Q: What chemical problem does this site on primosomal replication protein N from Aquisalimonas pose?

A: Its strands and loops mix arginines with aromatic and small side chains, so a binder must cover nonpolar surface while accommodating positive charge. All structures and outcomes here are computed, with no affinity measurements behind them.

Q: The target sequence is: MGSDTQPPWPDNRLALTGQLLDDPQTRMTPAGVPVSRFTLEHESGQPEAGQHREVRFRIAVHARGQALQDVIGRLRAGSPVRVLGYLGRSGHRPEQHRLVVFARRIQPLTNETQGVE

The starting minibinder, of 92 residues, is: SEEELEEIKKEFEELYKELKALVIDIKALAKLMPDDEEVREKLEEAKEFLEKVERFKEEGKVLEIVEELAEFLDEIIPLFIVKWFEVPEEQQ

In silico complex, binder last:
């Protein structure tokens, strides 16, 4: 790729694990494309300067497309997942500073996913 | 490699289908939100970009535009999802 028009800092990538707080909401668009959203609740323990910090937060996850819907359709409140995607905001006004995850991939996490045959 | 080139061409076809569907969806959204400047602006941008992508496809230059196409979709899809959920469900 010989293009020199690339942005100098394009990275906006994240991976989060958590559980769905509620069942996904899915709607169809006029083009027949599914769009979905759900809230992901993350909880982890993080080492921090010799201390153990509990980290807990909730964040909305948005998704568009059949490939993601094929996974999302199997999820319900309490389902554990890993979400890969990027951050954006849910509104256009500056006072609406709710960050959301726009999913690129969603991986269910189960005993089968974690080494069960 | 040849395998990588074929994978990129397959990616282009998937993204191109996605762009065409997105233009349909933004057109519908613009009818539901006629006074929303952001939706109107993004509709015009999407239509112009679709024309560019179709030119590149016809000229056999898909490898030259696939990354720009993916970046454009990443810019527009979030706006669509947010606005679509703002429209009352009974109007969808």

Trial 1 makes p.Leu22Phe and p.Glu89Arg in the binder. Leu22, in helix 1, grazes target Arg64, and Glu89, in the tail loop, rests against target Arg27. What happens?

A: The design ranks lower than the start. Phe22 finds no stable partner, and Arg89 lies against target Arg27. Holding like charges so close may be costly, though neither change is tested alone.

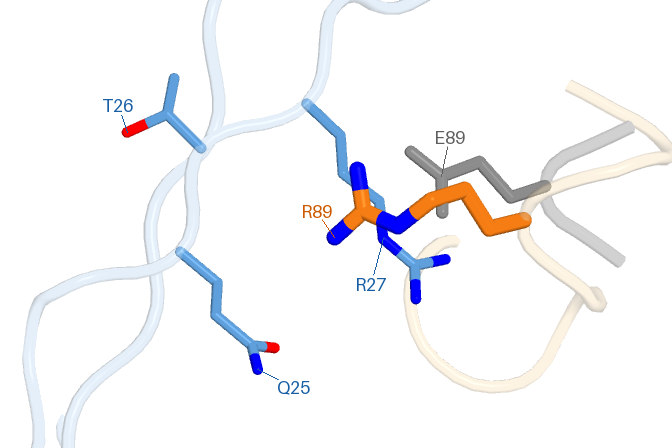
Binder change p.Glu89Arg, with the old side chain gray, the new one orange, and target Gln25, Thr26 and Arg27 blue. Here and below, any dashes link polar atoms that lie close in one sampled model; the discussion ignores those that don't recur across predictions.

Q: Trial 2 puts p.Pro78Met and p.Val82Trp in helix 3, where Pro78 touches target Tyr86 and Phe102, and Val82 meets target Ser90. How does it fare?

A: The modelled interface deteriorates. Met78 trades target Tyr86 for Gly88, and Trp82 adds target Gly91. The extra bulk may shift the helix.

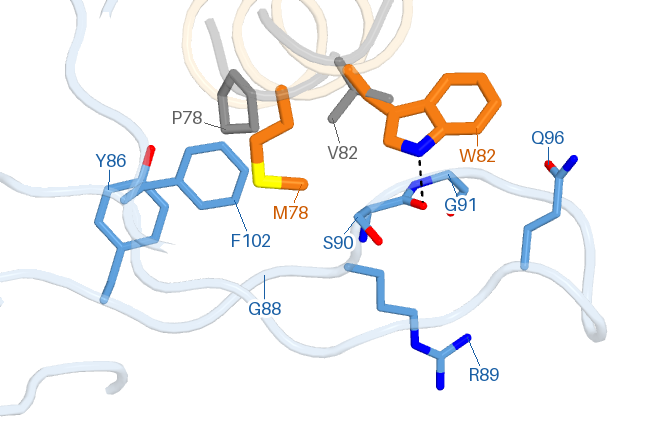
Changes p.Val82Trp and p.Pro78Met near target Tyr86, Ser90 and Phe102.

Q: What about trial 3, p.Trp84Ser and p.Phe85Gln? In helix 3, Trp84 covers target Thr29 and Pro30, while Phe85 covers target Arg27, Val35, Ser36 and Arg37.

A: It ranks far lower, and the binder cannot be placed reliably. Smaller polar groups probably cannot replace the broad packing of the rings.

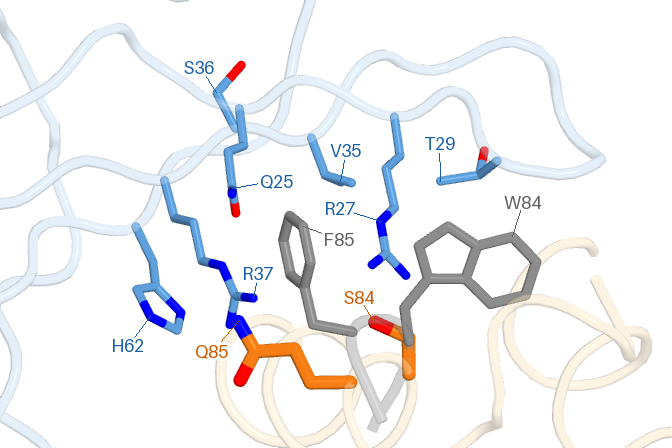
Changes p.Phe85Gln and p.Trp84Ser, overlaid on the earlier pose, near target Arg27, Thr29 and Val35.

Q: Trial 4 combines p.Pro78Tyr, at the target's aromatic pair, with p.Phe85Glu, at the patch around target Val35. What follows?

A: The modelled interaction gets much weaker. Tyr78 keeps both aromatic partners, but Glu85 abandons its patch and touches only target His62. Negative charge seems a poor substitute for a ring here, despite the nearby arginines.

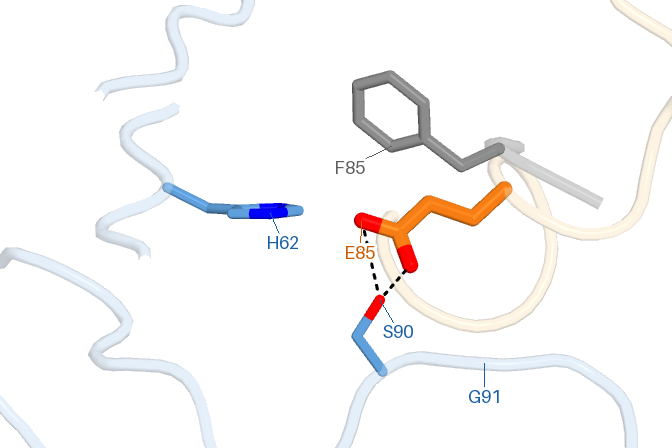
Change p.Phe85Glu near target His62, Ser90 and Gly91, with the old binder overlaid on the new pose.

Q: And trial 5, p.Asp25Trp with p.Glu67Gln? Asp25, in helix 1, hydrogen-bonds to target Thr29 and the Ala31 backbone, and forms a salt bridge with target Arg64. Glu67, in helix 3, has no lasting contact.

A: This ranks far lower, with no dependable binding geometry. Losing aspartate is the likelier cause, since tryptophan cannot reproduce its polar network.

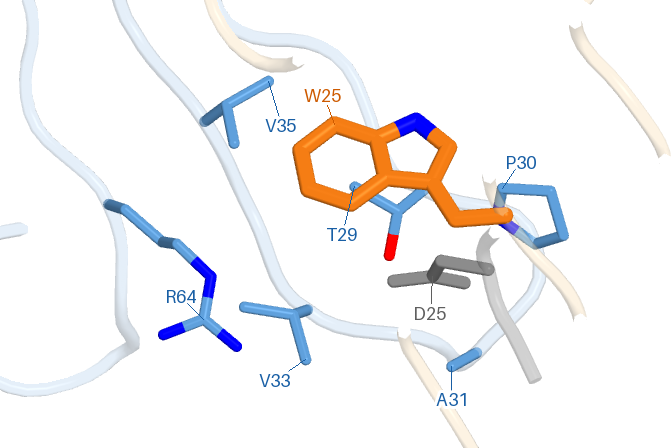
Change p.Asp25Trp near target Thr29, Ala31 and Arg64.

Q: Trial 6 pairs p.Leu79Ile, at a helix 3 position without a regular target partner, with p.Glu89Lys, beside target Arg27. What is the result?

A: The ranking is about level. Ile79 remains uninvolved, and Lys89 only brushes target Arg27, perhaps avoiding repulsion. The glutamate appears dispensable.

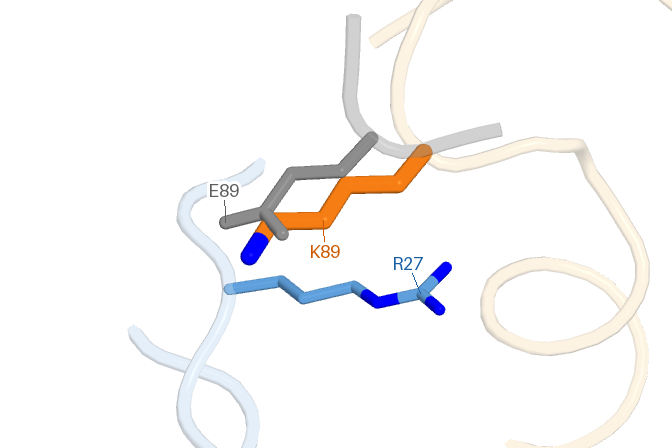
Change p.Glu89Lys beside target Arg27.

Q: Trial 7 makes p.Asp74Trp and p.Lys83Leu in helix 3. Asp74 has a backbone hydrogen bond to target Tyr86 and a salt bridge with target Arg104; Lys83 hydrogen-bonds to target His92. How does it compare?

A: The modelled interaction gets weaker. Both new residues touch the same partners without those polar bonds, which may account for the decline.

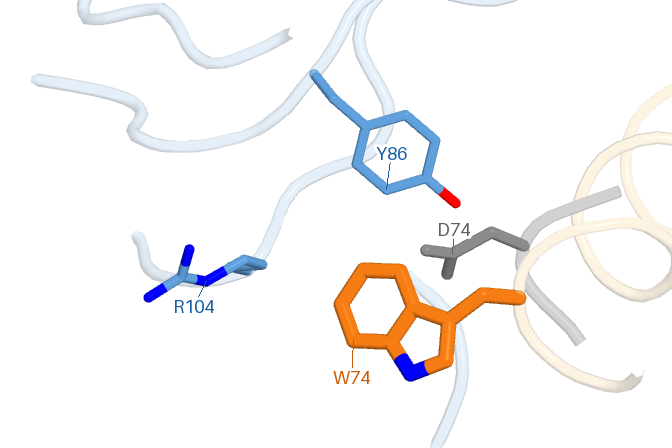
Change p.Asp74Trp near target Tyr86 and Arg104.

Q: What if p.Asp74Trp comes with p.Glu38Tyr, as in trial 8? Glu38, in helix 2, just reaches target His92.

A: The ranking hardly moves. Tyr38 settles against target His92, and Trp74 against target Tyr86. Either Asp74's bonds are expendable, pointing to p.Lys83Leu in the previous trial, or Tyr38 compensates.

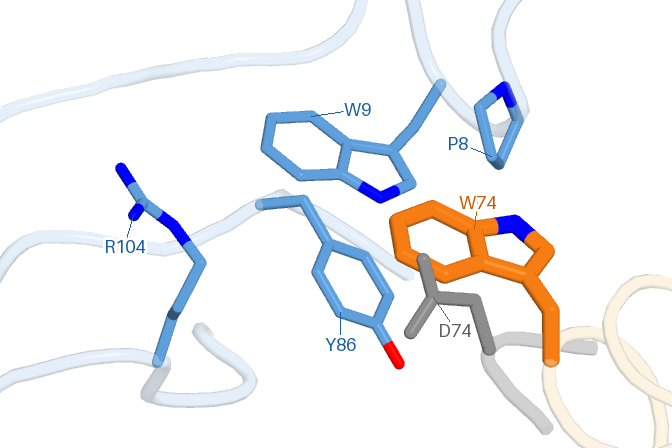
Change p.Asp74Trp near target Pro8, Trp9, Tyr86 and Arg104.

Q: Trial 9, still built on the start, makes p.Val82Ile, by target Ser90, and p.Trp84Phe, by target Thr29 and Pro30. What happens?

A: The modelled interface improves, and this becomes the current lead. Ile82 adds target His62 and Phe102. Phe84 lies against target Arg27, Thr29 and Val35, with a backbone hydrogen bond to Arg27. A slightly longer branch and a smaller ring may fit the strands more closely, but their contributions cannot be separated.

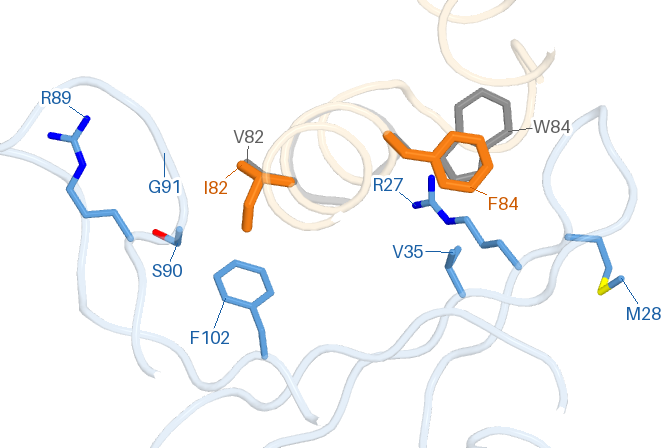
Changes p.Trp84Phe and p.Val82Ile near target Arg27, Val35, Ser90 and Phe102.

Q: Trial 10 applies p.Pro78Trp and p.Ile82Tyr to that lead, replacing residues that both touch target Phe102. Where does it rank?

A: Far lower. Trp78 exchanges target Tyr86 for Arg89, while Tyr82 loses target His62 and Phe102 and meets Ser90 and Gly91. The rings may be too large to sit where their predecessors do.

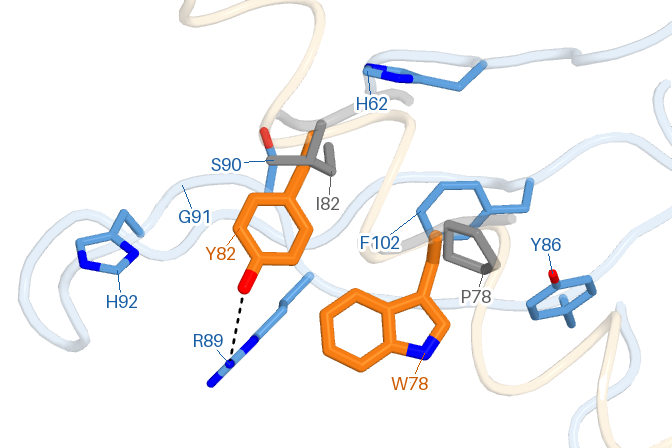
Changes p.Ile82Tyr and p.Pro78Trp near target His62, Tyr86, Arg89 and Phe102.

Q: And trial 11, p.Phe80Tyr with p.Ile82Leu? In helix 3, Phe80 contacts target Thr29 and Arg64, and Ile82 contacts target His62, Ser90 and Phe102.

A: The modelled interface deteriorates. Tyr80 loses target Arg64, while Leu82 keeps the same partners. The added hydroxyl or the altered branching could be responsible.

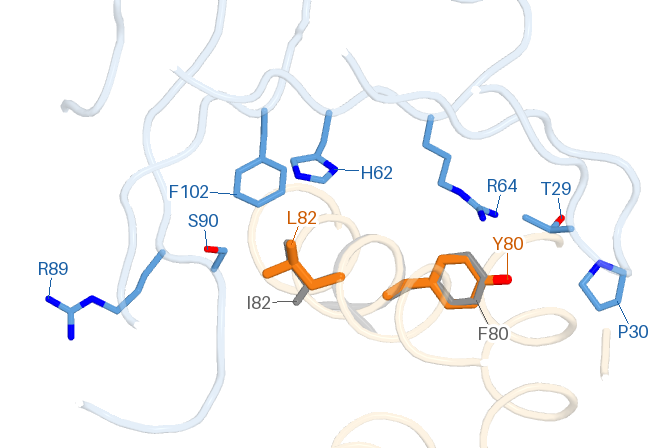
Changes p.Ile82Leu and p.Phe80Tyr near target Thr29, His62, Arg64 and Phe102.

Q: Trial 12 brings p.Phe85Trp and p.Glu89Pro. Both old residues touch target Arg27, and Phe85 also spans target Val35 to Arg37. What is predicted?

A: The modelled interaction gets stronger, and both changes join the current lead. Trp85 keeps the patch and extends to target Gln25 and His62. Pro89 stays against target Arg27, though binder Phe84 loses its backbone hydrogen bond. The broader ring plausibly helps, but proline may contribute too.

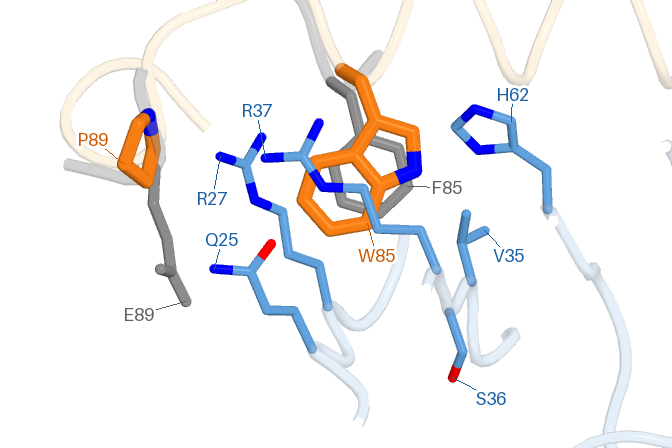
Changes p.Phe85Trp and p.Glu89Pro near target Gln25, Arg27, Val35 and His62.

Q: Trial 13 makes p.Ile77Gly and p.Pro78Leu in helix 3. Ile77 leans on target Arg64, and Pro78 on target Tyr86 and Phe102. How does it fare?

A: It ranks far below the current lead. Gly77 scarcely reaches target Arg64, and Leu78 swaps target Tyr86 for Gly88. Glycine removes packing surface and may also loosen the helix.

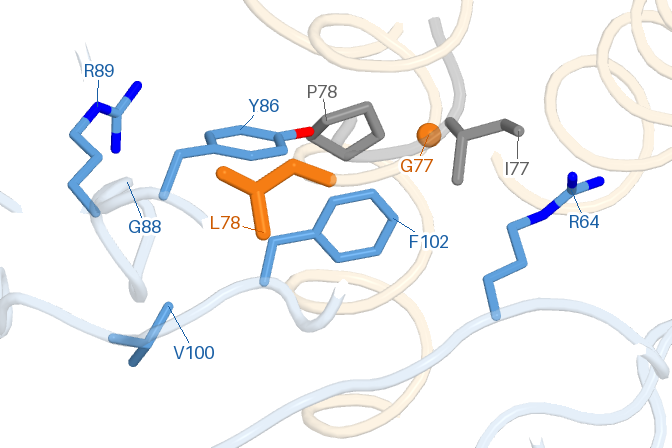
Changes p.Pro78Leu and p.Ile77Gly near target Arg64, Tyr86 and Phe102.

Q: What of trial 14, p.Leu22Asp and p.Ile24Gln? In helix 1, Leu22 skims target Arg64 and Ile24 touches target Ala31.

A: The modelled interface deteriorates sharply. Yet Asp22 gains a salt bridge with target Arg64, and Gln24 still meets target Ala31. Binder Phe80 loses target Arg64, but the contacts do not readily explain so large a fall.

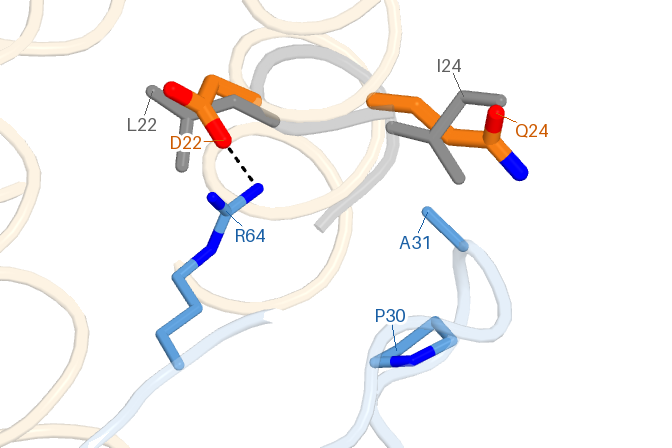
Changes p.Ile24Gln and p.Leu22Asp near target Pro30, Ala31 and Arg64.

Q: Trial 15 combines p.Pro78Thr, at the target's aromatic pair, with p.Trp85His, at the broad patch around target Val35. What follows?

A: A much weaker modelled interaction. Thr78 hydrogen-bonds to target Tyr86, but His85 makes only glancing contact with target Arg27 and Arg37. The lost coverage probably outweighs the new bond.

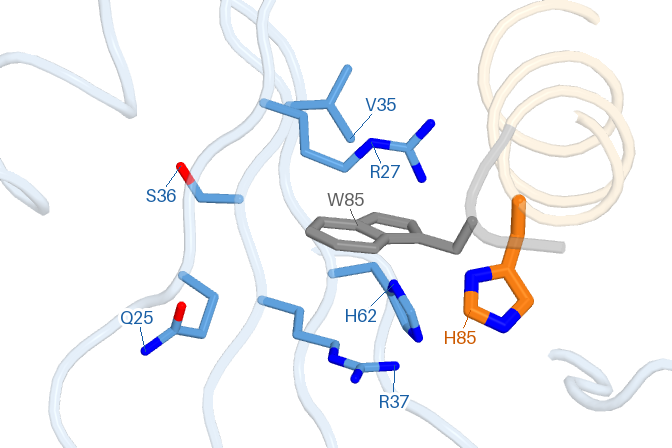
Change p.Trp85His near target Arg27, Val35, Arg37 and His62.

Q: In trial 16, p.Asp25Phe and p.Phe80Trp replace residues that both contact target Thr29 and Arg64. What is the outcome?

A: The design ranks far lower, and its placement is uncertain. It may suffer from losing aspartate's bonds, from crowding, or both.

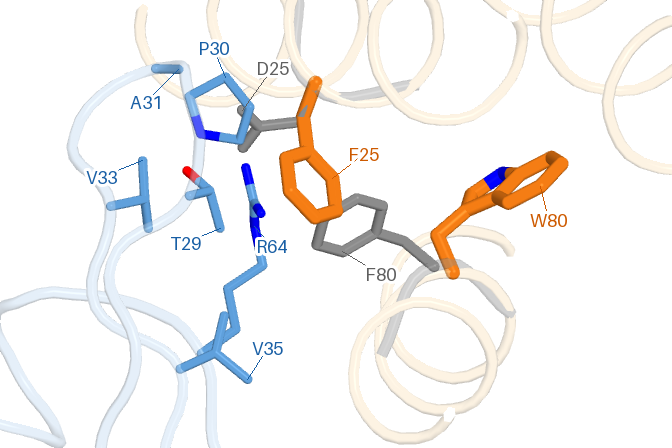
Changes p.Asp25Phe and p.Phe80Trp, overlaid on the earlier pose, near target Thr29, Ala31 and Arg64.

Q: And trial 17, p.Asp25Thr with p.Trp85Gln, at the polar network around target Thr29 and the patch around target Val35?

A: It ranks much lower, with no trustworthy arrangement of the complex. Threonine lacks the charge and glutamine the ring, and either absence could matter.

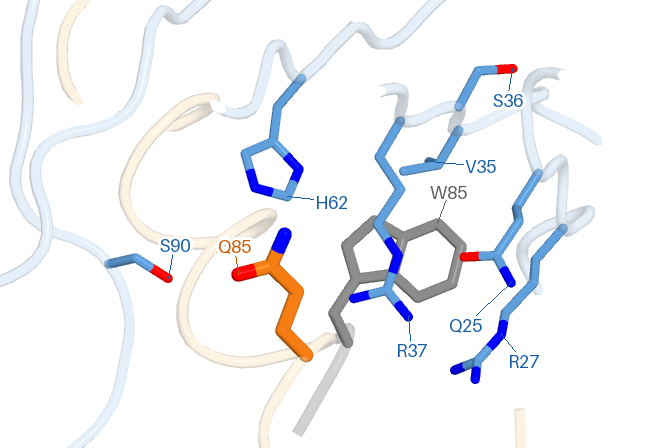
Change p.Trp85Gln, overlaid on the earlier pose, near target Arg27, Val35 and His62.

Q: Trial 18 makes p.Ile81Lys and p.Gln92Glu. Ile81, in helix 3, sits among target Val35, His62, Arg64 and Phe102; Gln92, in the tail, hydrogen-bonds to target Arg27. How does it compare?

A: It ranks far lower, and no convincing pose emerges. Burying lysine near an arginine is a plausible cause, although that change is not isolated.

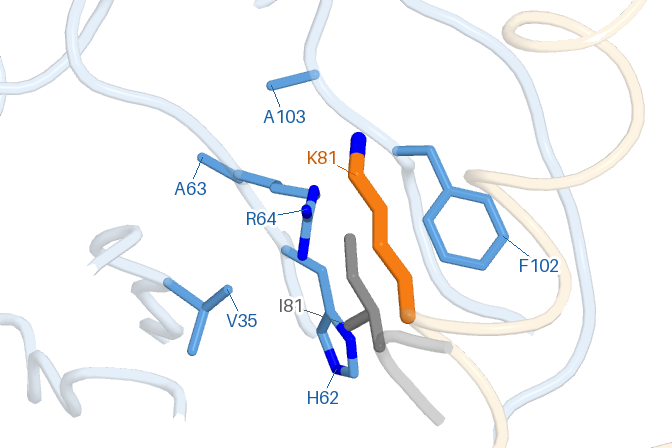
Change p.Ile81Lys near target Val35, His62, Arg64 and Phe102.

Q: Which design is best overall?

A: The one from trial 12, which ranks far higher than the start and carries p.Val82Ile, p.Trp84Phe, p.Phe85Trp and p.Glu89Pro: SEEELEEIKKEFEELYKELKALVIDIKALAKLMPDDEEVREKLEEAKEFLEKVERFKEEGKVLEIVEELAEFLDEIIPLFIIKFWEVPPEQQ

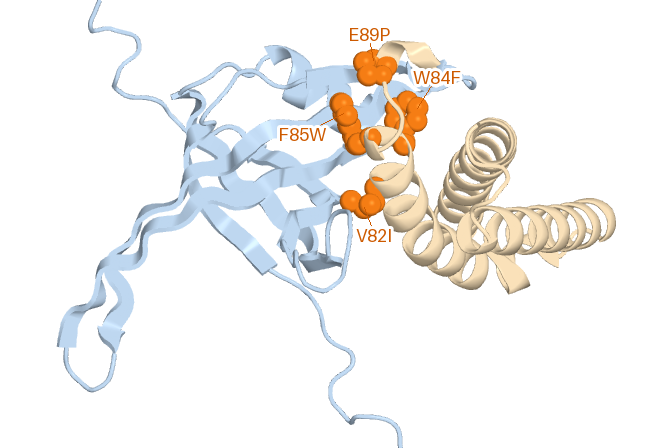
The final complex, with the target pale blue, the binder pale orange, and side chains that differ from the start as orange spheres.

Q: What does this target want from a binder?

A: The predictions favor a closely fitted nonpolar face on helix 3. Binder Pro78 meets target Tyr86 and Phe102, binder Ile77 and Phe80 lie against target Arg64, and the branched binder residues Ile81 and Ile82 cover target His62 and Phe102. The binder's aromatic Phe84 and Trp85 spread over target Arg27 and Val35. On helix 1, the small, acidic Asp25 supplies a polar anchor, while binder positions 74 and 89 appear more tolerant.

Because the changes come in pairs, individual preferences remain inferences. The predictions favor keeping Asp25, Ile77 and Pro78, and avoiding charge at binder position 81, large rings at 82, smaller polar residues at 85, and polar replacements at 22 and 24 together.